# Refining a minibinder against an Aliivibrio STAS domain

The target was a STAS domain-containing protein from Aliivibrio.

Target sequence: MPVMDLCEAKADEIQFNGALDRETVPNIWNKLTKWKPNTTQVKVDLAHVNRIDSAGLVLLLHLIEHAKSKNCHIMLTFVPNQLITLIELSNVESLFADHLNNAKVE

Starting binder sequence: SSDDDDEDIAKLEALINKADELIKKIFKKIAKEIGAEDVDEDDDEGYDKYLKKALKYKRKNGDKFDAKDFAKEFLDLIKEFDKILS

Predicted structure:
């Protein structure tokens, strides 16, 4: 299996790998401040995320709002149950509602 | 240190701390109610069990939590820091 960075950002896809937590999020976001989408929709692939805490939730919310400021709509894919749980526990379902459509339904 | 990197890291940590304080208000309330105030996030099994128990509690007692103002406050915080970090 190829070794992947914690965050791999392309023009139309961002992939997170491993942990999205207080230890990893500051460095991940520092990389993402230079990310510039060139599409109106970008997928965020969470299939390889194995741990997420409140800092990871903050990262994803910040990314969603940052992308909106650049006319880019984030869609979360392969959303882990831990993230769904955190969203509900944190009362922020309304902030994620338009960004989860295909990730959790099938 | 190199240029803006130290300042940007400090701003990111400040955002995470403020957002974490908002989230901790809810989590501390739930943890107190279910008797799980000292959850070790490095213990993946313990953290996952805590989250499942906390969600079950919140779903059963959802009317006790004020979701309306919290989501707005959280979004305002995120937007403020996006201006600072941009």
């Amino acid at each position: 299996m190829p070794v992947m960075d914690l965050c791999e950002a392309k023009a139309d896809e961002i992939q997170f790998n491993g942990a999205l937590d207080r230890e990893t999020v500051p460095n991940i976001w520092n990389k993402l401040t230079k990310w510039k989408p060139n599409t109106t929709q970008v997928k965020v692939d969470l299939a390889h995320v194995n741990r997420i805490d409140s800092a990871g939730l903050v990262l994803l919310l910040h990314l969603i709002e940052h992308a909106k400021s650049k006319n880019c709509h984030i869609m979360l894919t392969f959303v882990p149950n831990q993230l769904i749980t955190l969203i509900e526990l944190s009362n922020v379902e309304s902030l994620f509602a338009d960004h989860l459509n295909n990730a959790k339904v099938e | 240190s190199s240029d803006d990197d130290d300042e940007d890291i400090a701003k990111l940590e400040a955002l995470i701390n403020k957002a974490d304080e908002l989230i901790k208000k809810i989590f501390k309330k739930i943890a107190k109610e279910i008797g799980a105030e000292d959850v070790d996030e490095d213990d993946d099994e313990g953290y996952d069990k805590y989250l499942k128990k906390a969600l079950k509690y919140k779903r059963k007692n959802g009317d006790k939590f004020d979701a309306k103002d919290f989501a707005k406050e959280f979004l305002d915080l995120i937007k403020e820091f996006d201006k600072i970090l941009s």

All structures were computed, and every gain, loss or preservation of binding was a prediction rather than a measurement.

## The polar patch at target Arg22 and Ser54

For the D20K/R59M/L75F variant, predicted binding was far worse than for the starting design, which was kept. Binder Asp20 had formed a salt bridge with target Arg22 and a hydrogen bond to Ser54, while binder Arg59 had paired with target Glu88 and binder Leu75 had rested against target Glu65. The variant could not be placed reliably on the target. Removing both charge pairs, and putting a positive lysine near an arginine, may have been responsible.

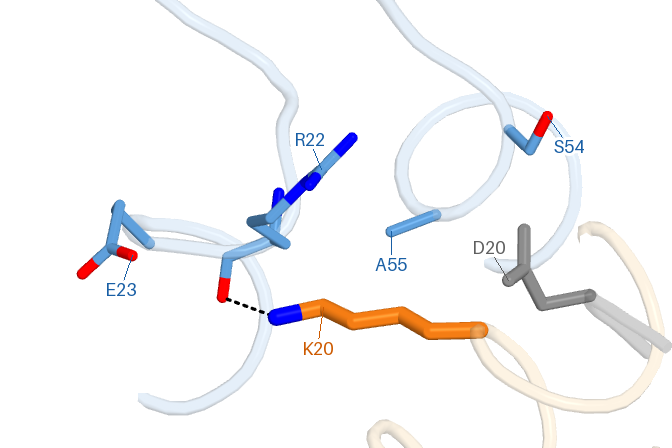
D20K is shown near target Arg22, Glu23, Ser54 and Ala55, with the old side chain gray, the new one orange and target residues blue. Dashes in these pictures mark polar contacts in a single prediction; a bond that most other predictions lack is treated as absent in the text.

By the model's reckoning, D20E/K24W/A67D was a stronger binder than the starting design, and it became the best design so far. Binder Glu20 preserved the bonds to target Arg22 and Ser54, packed against Ser54 and Ala55, and hydrogen-bonded to the Ala55 backbone, although it also approached the negative Asp53. Binder Trp24 gained a hydrogen bond to target Ser54, whereas binder Asp67 only grazed target Asn91. Glutamate's longer reach plausibly helped, but its share could not be separated.

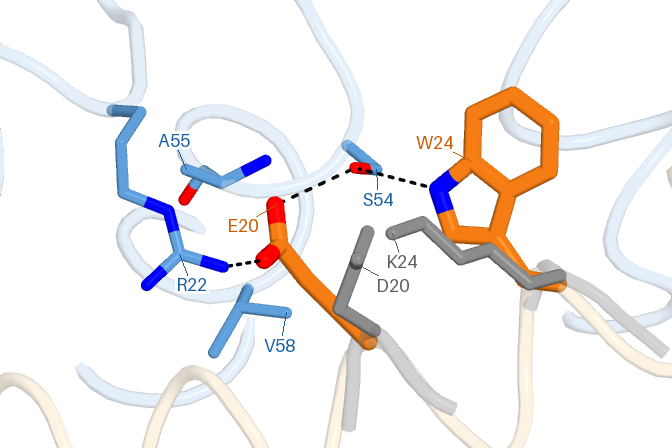
D20E and K24W are shown with target Arg22, Ser54, Ala55 and Val58.

After E41R/L51I/D82A, the modelled interface was less stable than in the best design so far, and the variant was dropped. Binder Arg41 lost a hydrogen bond to target Ser54 and merely exchanged one like-charged neighbour, Asp53, for another, Arg22. Binder Ile51 kept target Leu89 but lost Leu86. Binder Ala82 could not make the aspartate's hydrogen bonds to target His62 and His66. Any of these losses could have mattered.

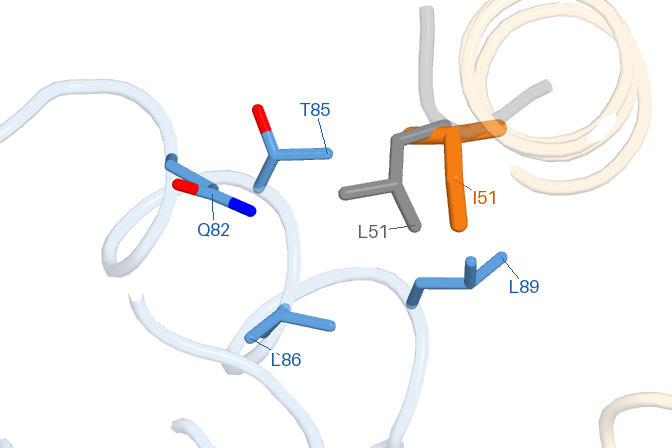
L51I is shown with target Gln82, Thr85, Leu86 and Leu89.

Edited by S1N/E13K, the binder was expected to bind about as strongly as before, and neither replacement was kept. Binder position 1 had no lasting target contact in either form. Binder Lys13 lay against target Pro26 as glutamate had, suggesting that this packing depended little on charge.

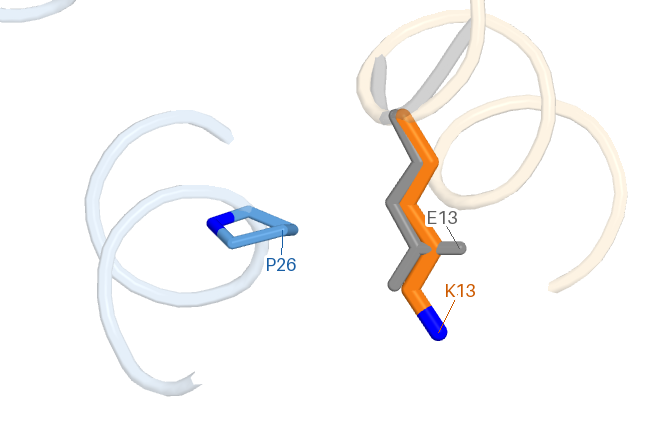
E13K is shown beside target Pro26.

The computed affinity of E20Y/L51V/L55F was lower than that of the best design so far, so it was set aside. Binder Tyr20 still touched target Arg22 and Ser54, but without glutamate's salt bridge and hydrogen bonds. Binder Val51 met target Thr85 instead of Leu86 and Leu89, and binder Phe55 also lost target Leu89. A new salt bridge between binder Asp48 and target Arg51 apparently did not compensate.

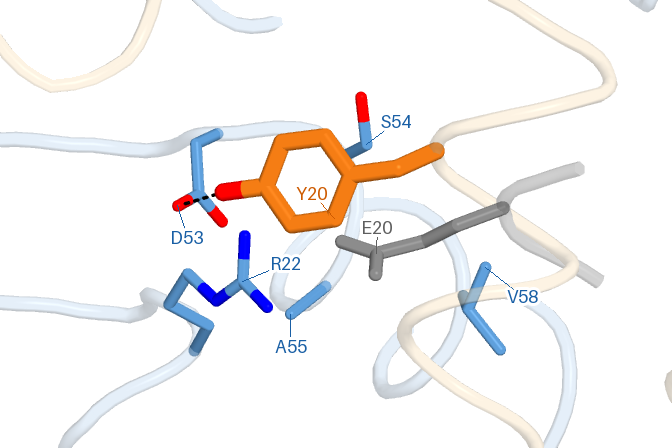
E20Y is shown with target Arg22, Asp53, Ser54, Ala55 and Val58.

## The nonpolar surfaces around target Trp29 and Leu89

Once I16L/A54I was introduced, the design became a far tighter binder in the prediction, and both replacements were carried forward. In the binder's first helix, Ile16 had touched only target Ala55, whereas Leu16 also reached Trp29 and Val58. In its second helix, Ile54 offered target Leu89 a larger nonpolar surface than alanine had. Both replacements plausibly filled space and shielded hydrophobic groups from water, though neither was tested alone.

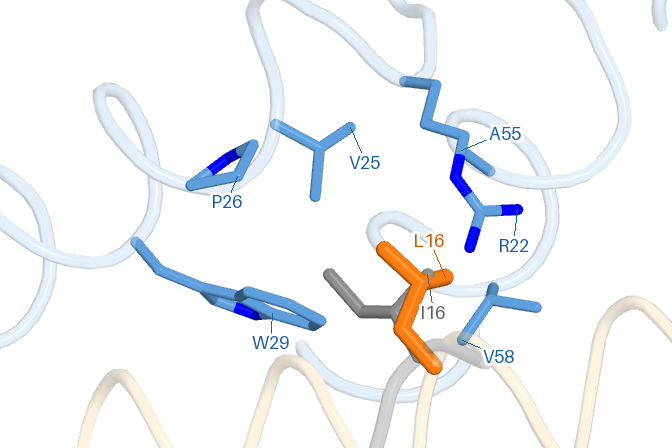
I16L is shown with target Arg22, Val25, Pro26, Trp29, Ala55 and Val58.

For D48E/L55F, modelled binding was far worse, and the best design so far stood. Binder Glu48 lost the aspartate's faint contact with target Gln82, while binder Phe55 met the same target residues as leucine: Thr85, Glu88 and Leu89. Elsewhere, binder Glu41 lost its contacts with target Asp53 and Ser54. These changes did not clearly explain so large a drop.

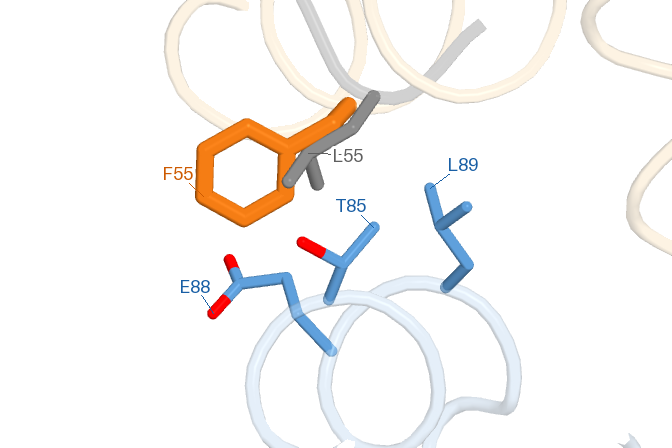
L55F is shown with target Thr85, Glu88 and Leu89.

The model rated L12M/L16I/F70R a much weaker binder than the best design so far, and it was discarded. Binder Met12 added contact with target Pro26, but restoring binder Ile16 gave up target Trp29 and Val58. In the binder's third helix, Arg70 touched target Asn91 instead of Ser90 and Val92, where phenylalanine had packed. Lost nonpolar packing at either position 16 or 70 was a likely cause.

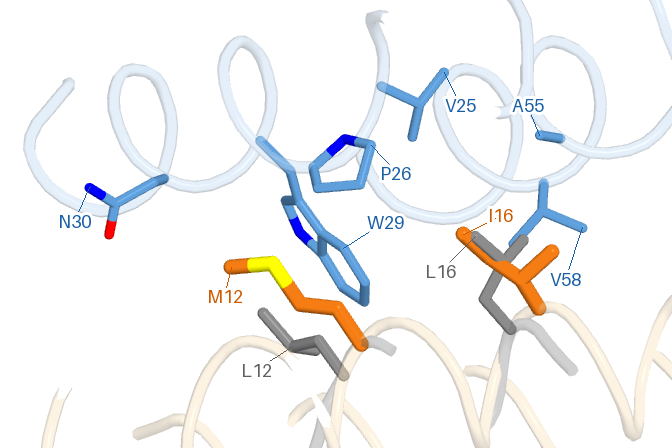
L16I and L12M are shown with target Val25, Pro26, Trp29, Asn30, Ala55 and Val58.

The interface after Y47N/D67S was predicted to be far less stable, so neither replacement was retained. Binder Tyr47 had lain against target Asp53 and Gln82, whereas the smaller asparagine made no persistent contact. Binder Phe27 also lost target Leu86. Since binder Ser67 increased contact with target Asn91, removal of the aromatic ring seemed the likelier cause.

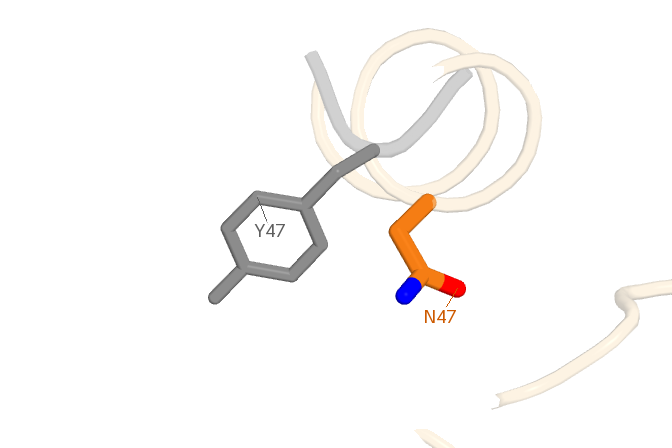
Y47N is shown with the old binder laid onto the new pose and no target residue close enough to draw.

With L51Y/F81Q, the binder was expected to hold the target much less strongly, and the variant was dropped. Binder Leu51 had nestled among target Gln82, Thr85, Leu86 and Leu89, of which tyrosine kept only Leu89. Binder Phe81 had covered target Trp29, Val58 and His62, but glutamine merely brushed His62. A poorly fitting ring at one site and a polar group at the other may both have disrupted packing.

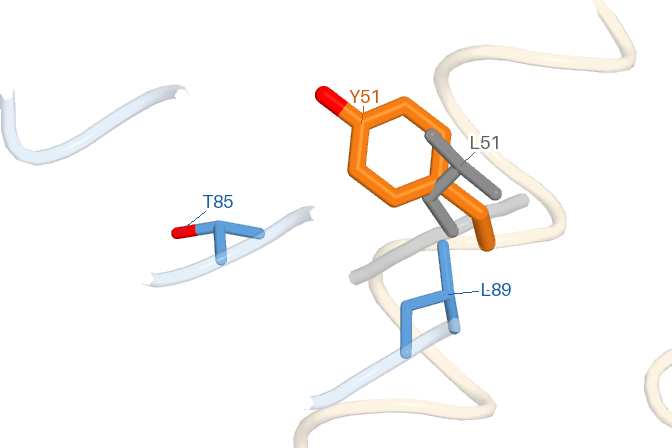
L51Y is shown with target Thr85 and Leu89, with the old binder laid onto the new pose.

The predicted affinity of L12I was higher than that of the best design so far, and this replacement was carried forward. Binder Leu12 had touched only target Trp29, while Ile12 also met Pro26 and Asn30. Nearby, binder Ile9 gained target Pro26 and Asn27, and binder Leu16 gained target Val25, although binder Phe74 and Phe81 lost some packing. Here the gain belonged to a single replacement. Moving the side-chain branch closer to the backbone apparently seated the first helix better.

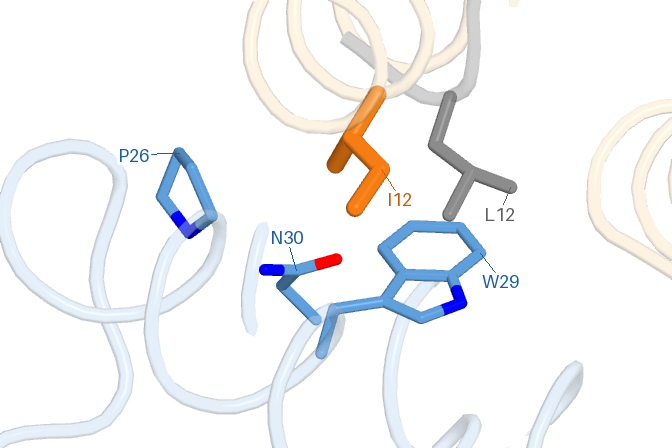
L12I is shown with target Pro26, Trp29 and Asn30.

## The central face from target Ser54 to Glu65

Once I23E/I26L was introduced, the design became a far weaker binder in the model, and both replacements were rejected. Binder Glu23 added a hydrogen bond to target Ser54, where isoleucine had simply packed, but binder Glu20 lost its own bond to that serine. Binder Leu26 touched target Ser90 as before. The new charge therefore seemed the more disruptive change.

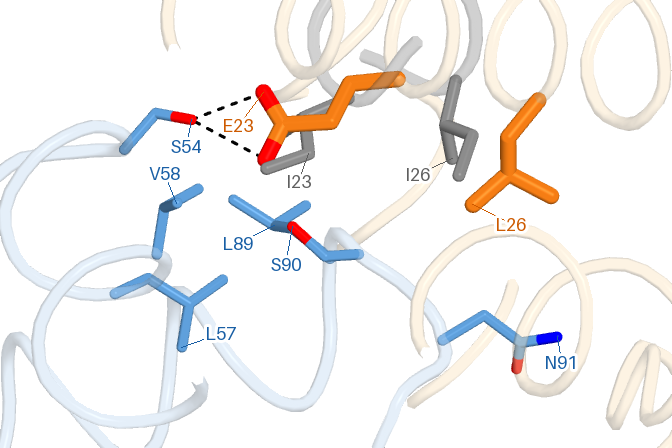
I23E and I26L are shown with target Ser54, Leu57, Val58, Leu89, Ser90 and Asn91.

For N17A/I26L/F74M, computed binding was about the same, and the best design so far stayed unchanged. Binder Ala17 gave up a hydrogen bond to target Arg22. Binder Leu26 added target Asn91 to its Ser90 contact, and binder Met74 added target Val92 to its Leu61 contact. Either each replacement mattered little, or gains and losses cancelled.

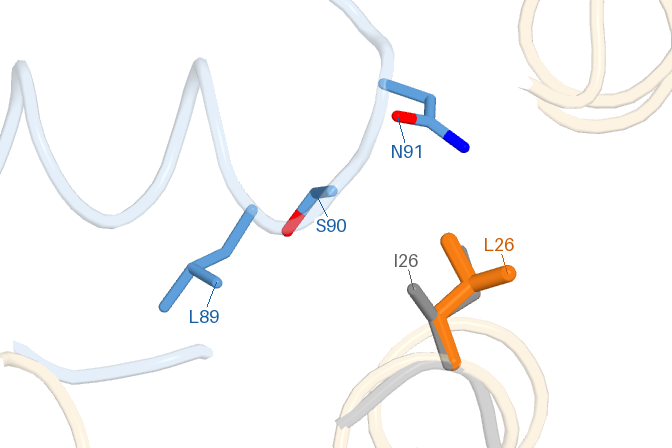
I26L is shown with target Leu89, Ser90 and Asn91.

By the model's estimate, N17H/L51I/I78V bound far more weakly than the best design so far, and it was set aside. Binder His17 lost the hydrogen bond to target Arg22, and neighbouring first-helix contacts also disappeared. Binder Ile51 kept target Leu89 but lost Gln82 and Leu86, again suggesting that leucine's shape suited this site. Binder Val78 retained target Leu61, His62 and Glu65.

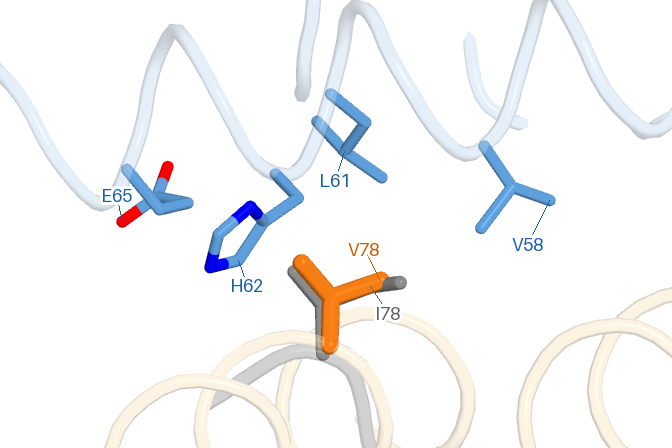
I78V is shown with target Val58, Leu61, His62 and Glu65.

After N17A/I78V, the predicted interface was less stable, and the variant was not kept. Binder Ala17 again lacked the bond to target Arg22, while binder Val78 touched the same residues as isoleucine. Because N17A had been tolerated in another combination, the smaller valine may have packed less fully, though the contacts did not show this.

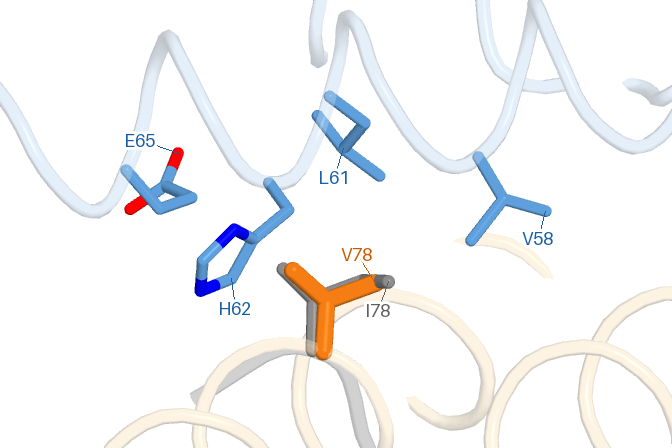
I78V is shown beside target Val58, Leu61, His62 and Glu65.

## The binder loop and the flanking helices

Edited by E41T/L85M, the binder was expected to bind far less strongly, so both replacements were dropped. In the binder's loop, Glu41 had hydrogen-bonded through its backbone to target Arg51 and had also bonded to the side chain and backbone of Ser54. Threonine kept none of this. Binder Met85 left target Trp29 and only skimmed Thr33. These losses apparently outweighed any relief of the repulsion between binder Glu41 and target Asp53.

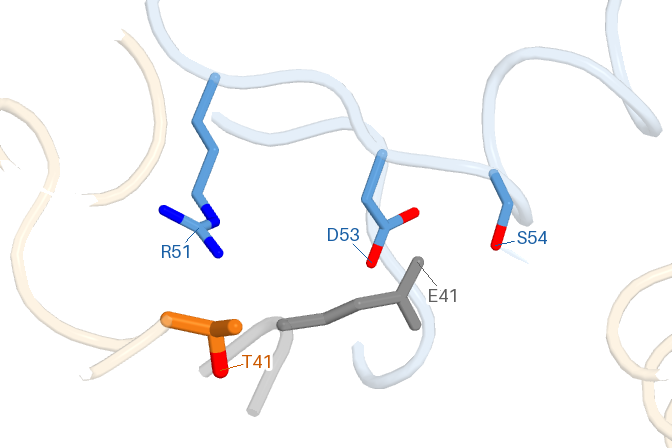
E41T is shown with target Arg51, Asp53 and Ser54.

With I23E alone, computed affinity was far lower than that of the best design so far, which was retained. Binder Glu23 again hydrogen-bonded to target Ser54, but binder Ile9 lost target Pro26 and Asn27, and binder Leu16 lost target Trp29. This replacement was thus sufficient for a large drop without I26L. Partly burying a charge probably cost more than the hydrogen bond returned, and may have shifted the first helix.

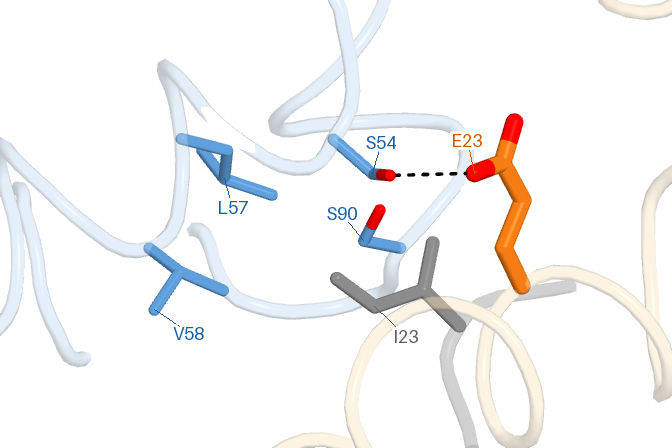
I23E is shown with target Ser54, Leu57, Val58 and Ser90.

Once I12V/I54L/K58A was introduced, predicted binding weakened, and the variant was discarded. Binder Val12 retained target Pro26, Trp29 and Asn30, and binder Leu54 retained target Leu89. Binder Ala58, however, lost lysine's hydrogen bonds to target Asn91 and the Glu88 backbone, and scarcely reached Leu89. That was the most visible loss, although altered fit at binder positions 12 and 54 could have contributed.

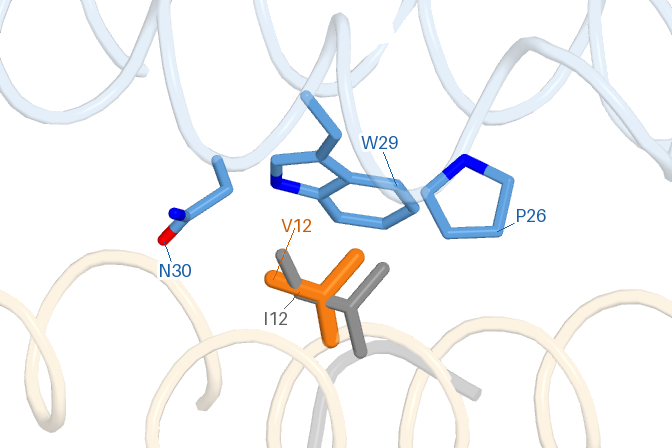
I12V is shown with target Pro26, Trp29 and Asn30.

## The whole interface

The best design overall carried L12I/I16L/D20E/K24W/A54I/A67D. It was predicted to bind far better than the starting design, with a confidently modelled interface.

Final binder sequence: SSDDDDEDIAKIEALLNKAEELIWKIFKKIAKEIGAEDVDEDDDEGYDKYLKKILKYKRKNGDKFDDKDFAKEFLDLIKEFDKILS

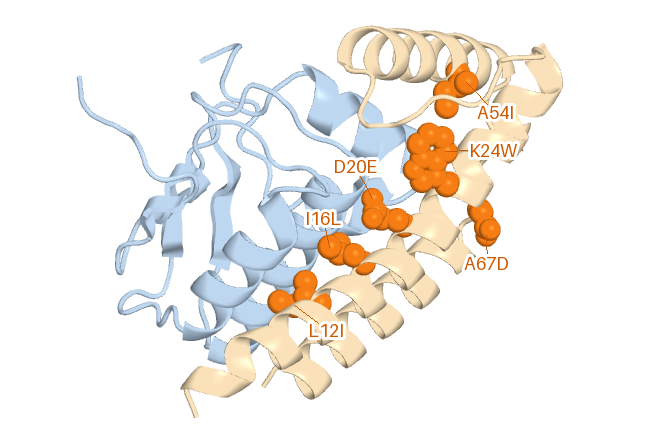
The whole final complex is shown with the target pale blue, the binder pale orange and the side chains that differ from the start as orange spheres.

The predictions favored closely fitting aliphatic side chains on the target's nonpolar surfaces. Binder Ile12 and Leu16 covered the region around target Pro26, Trp29 and Val58, while binder Leu51, Ile54 and Leu55 surrounded target Leu89. Shape mattered even between leucine and isoleucine, as shown by L12I, the only gain traced to one replacement. The better designs also kept binder Tyr47, Phe70, Ile78, Phe81 and Leu85, although that evidence came from combined replacements.

At the polar sites, the predictions favored side chains able to reach hydrogen-bonding partners: binder Glu20 at target Arg22, Ser54 and Ala55, binder Glu41 at target Ser54, binder Lys58 at target Glu88 and Asn91, and binder Asp82 at target His62 and His66. They argued most directly against glutamate in place of the binder's nonpolar Ile23. More tentatively, they disfavored removing the acids at binder positions 20 and 41, reshaping Leu51, placing phenylalanine at 55, or exchanging the aromatic rings at 47, 70 and 81 for polar side chains.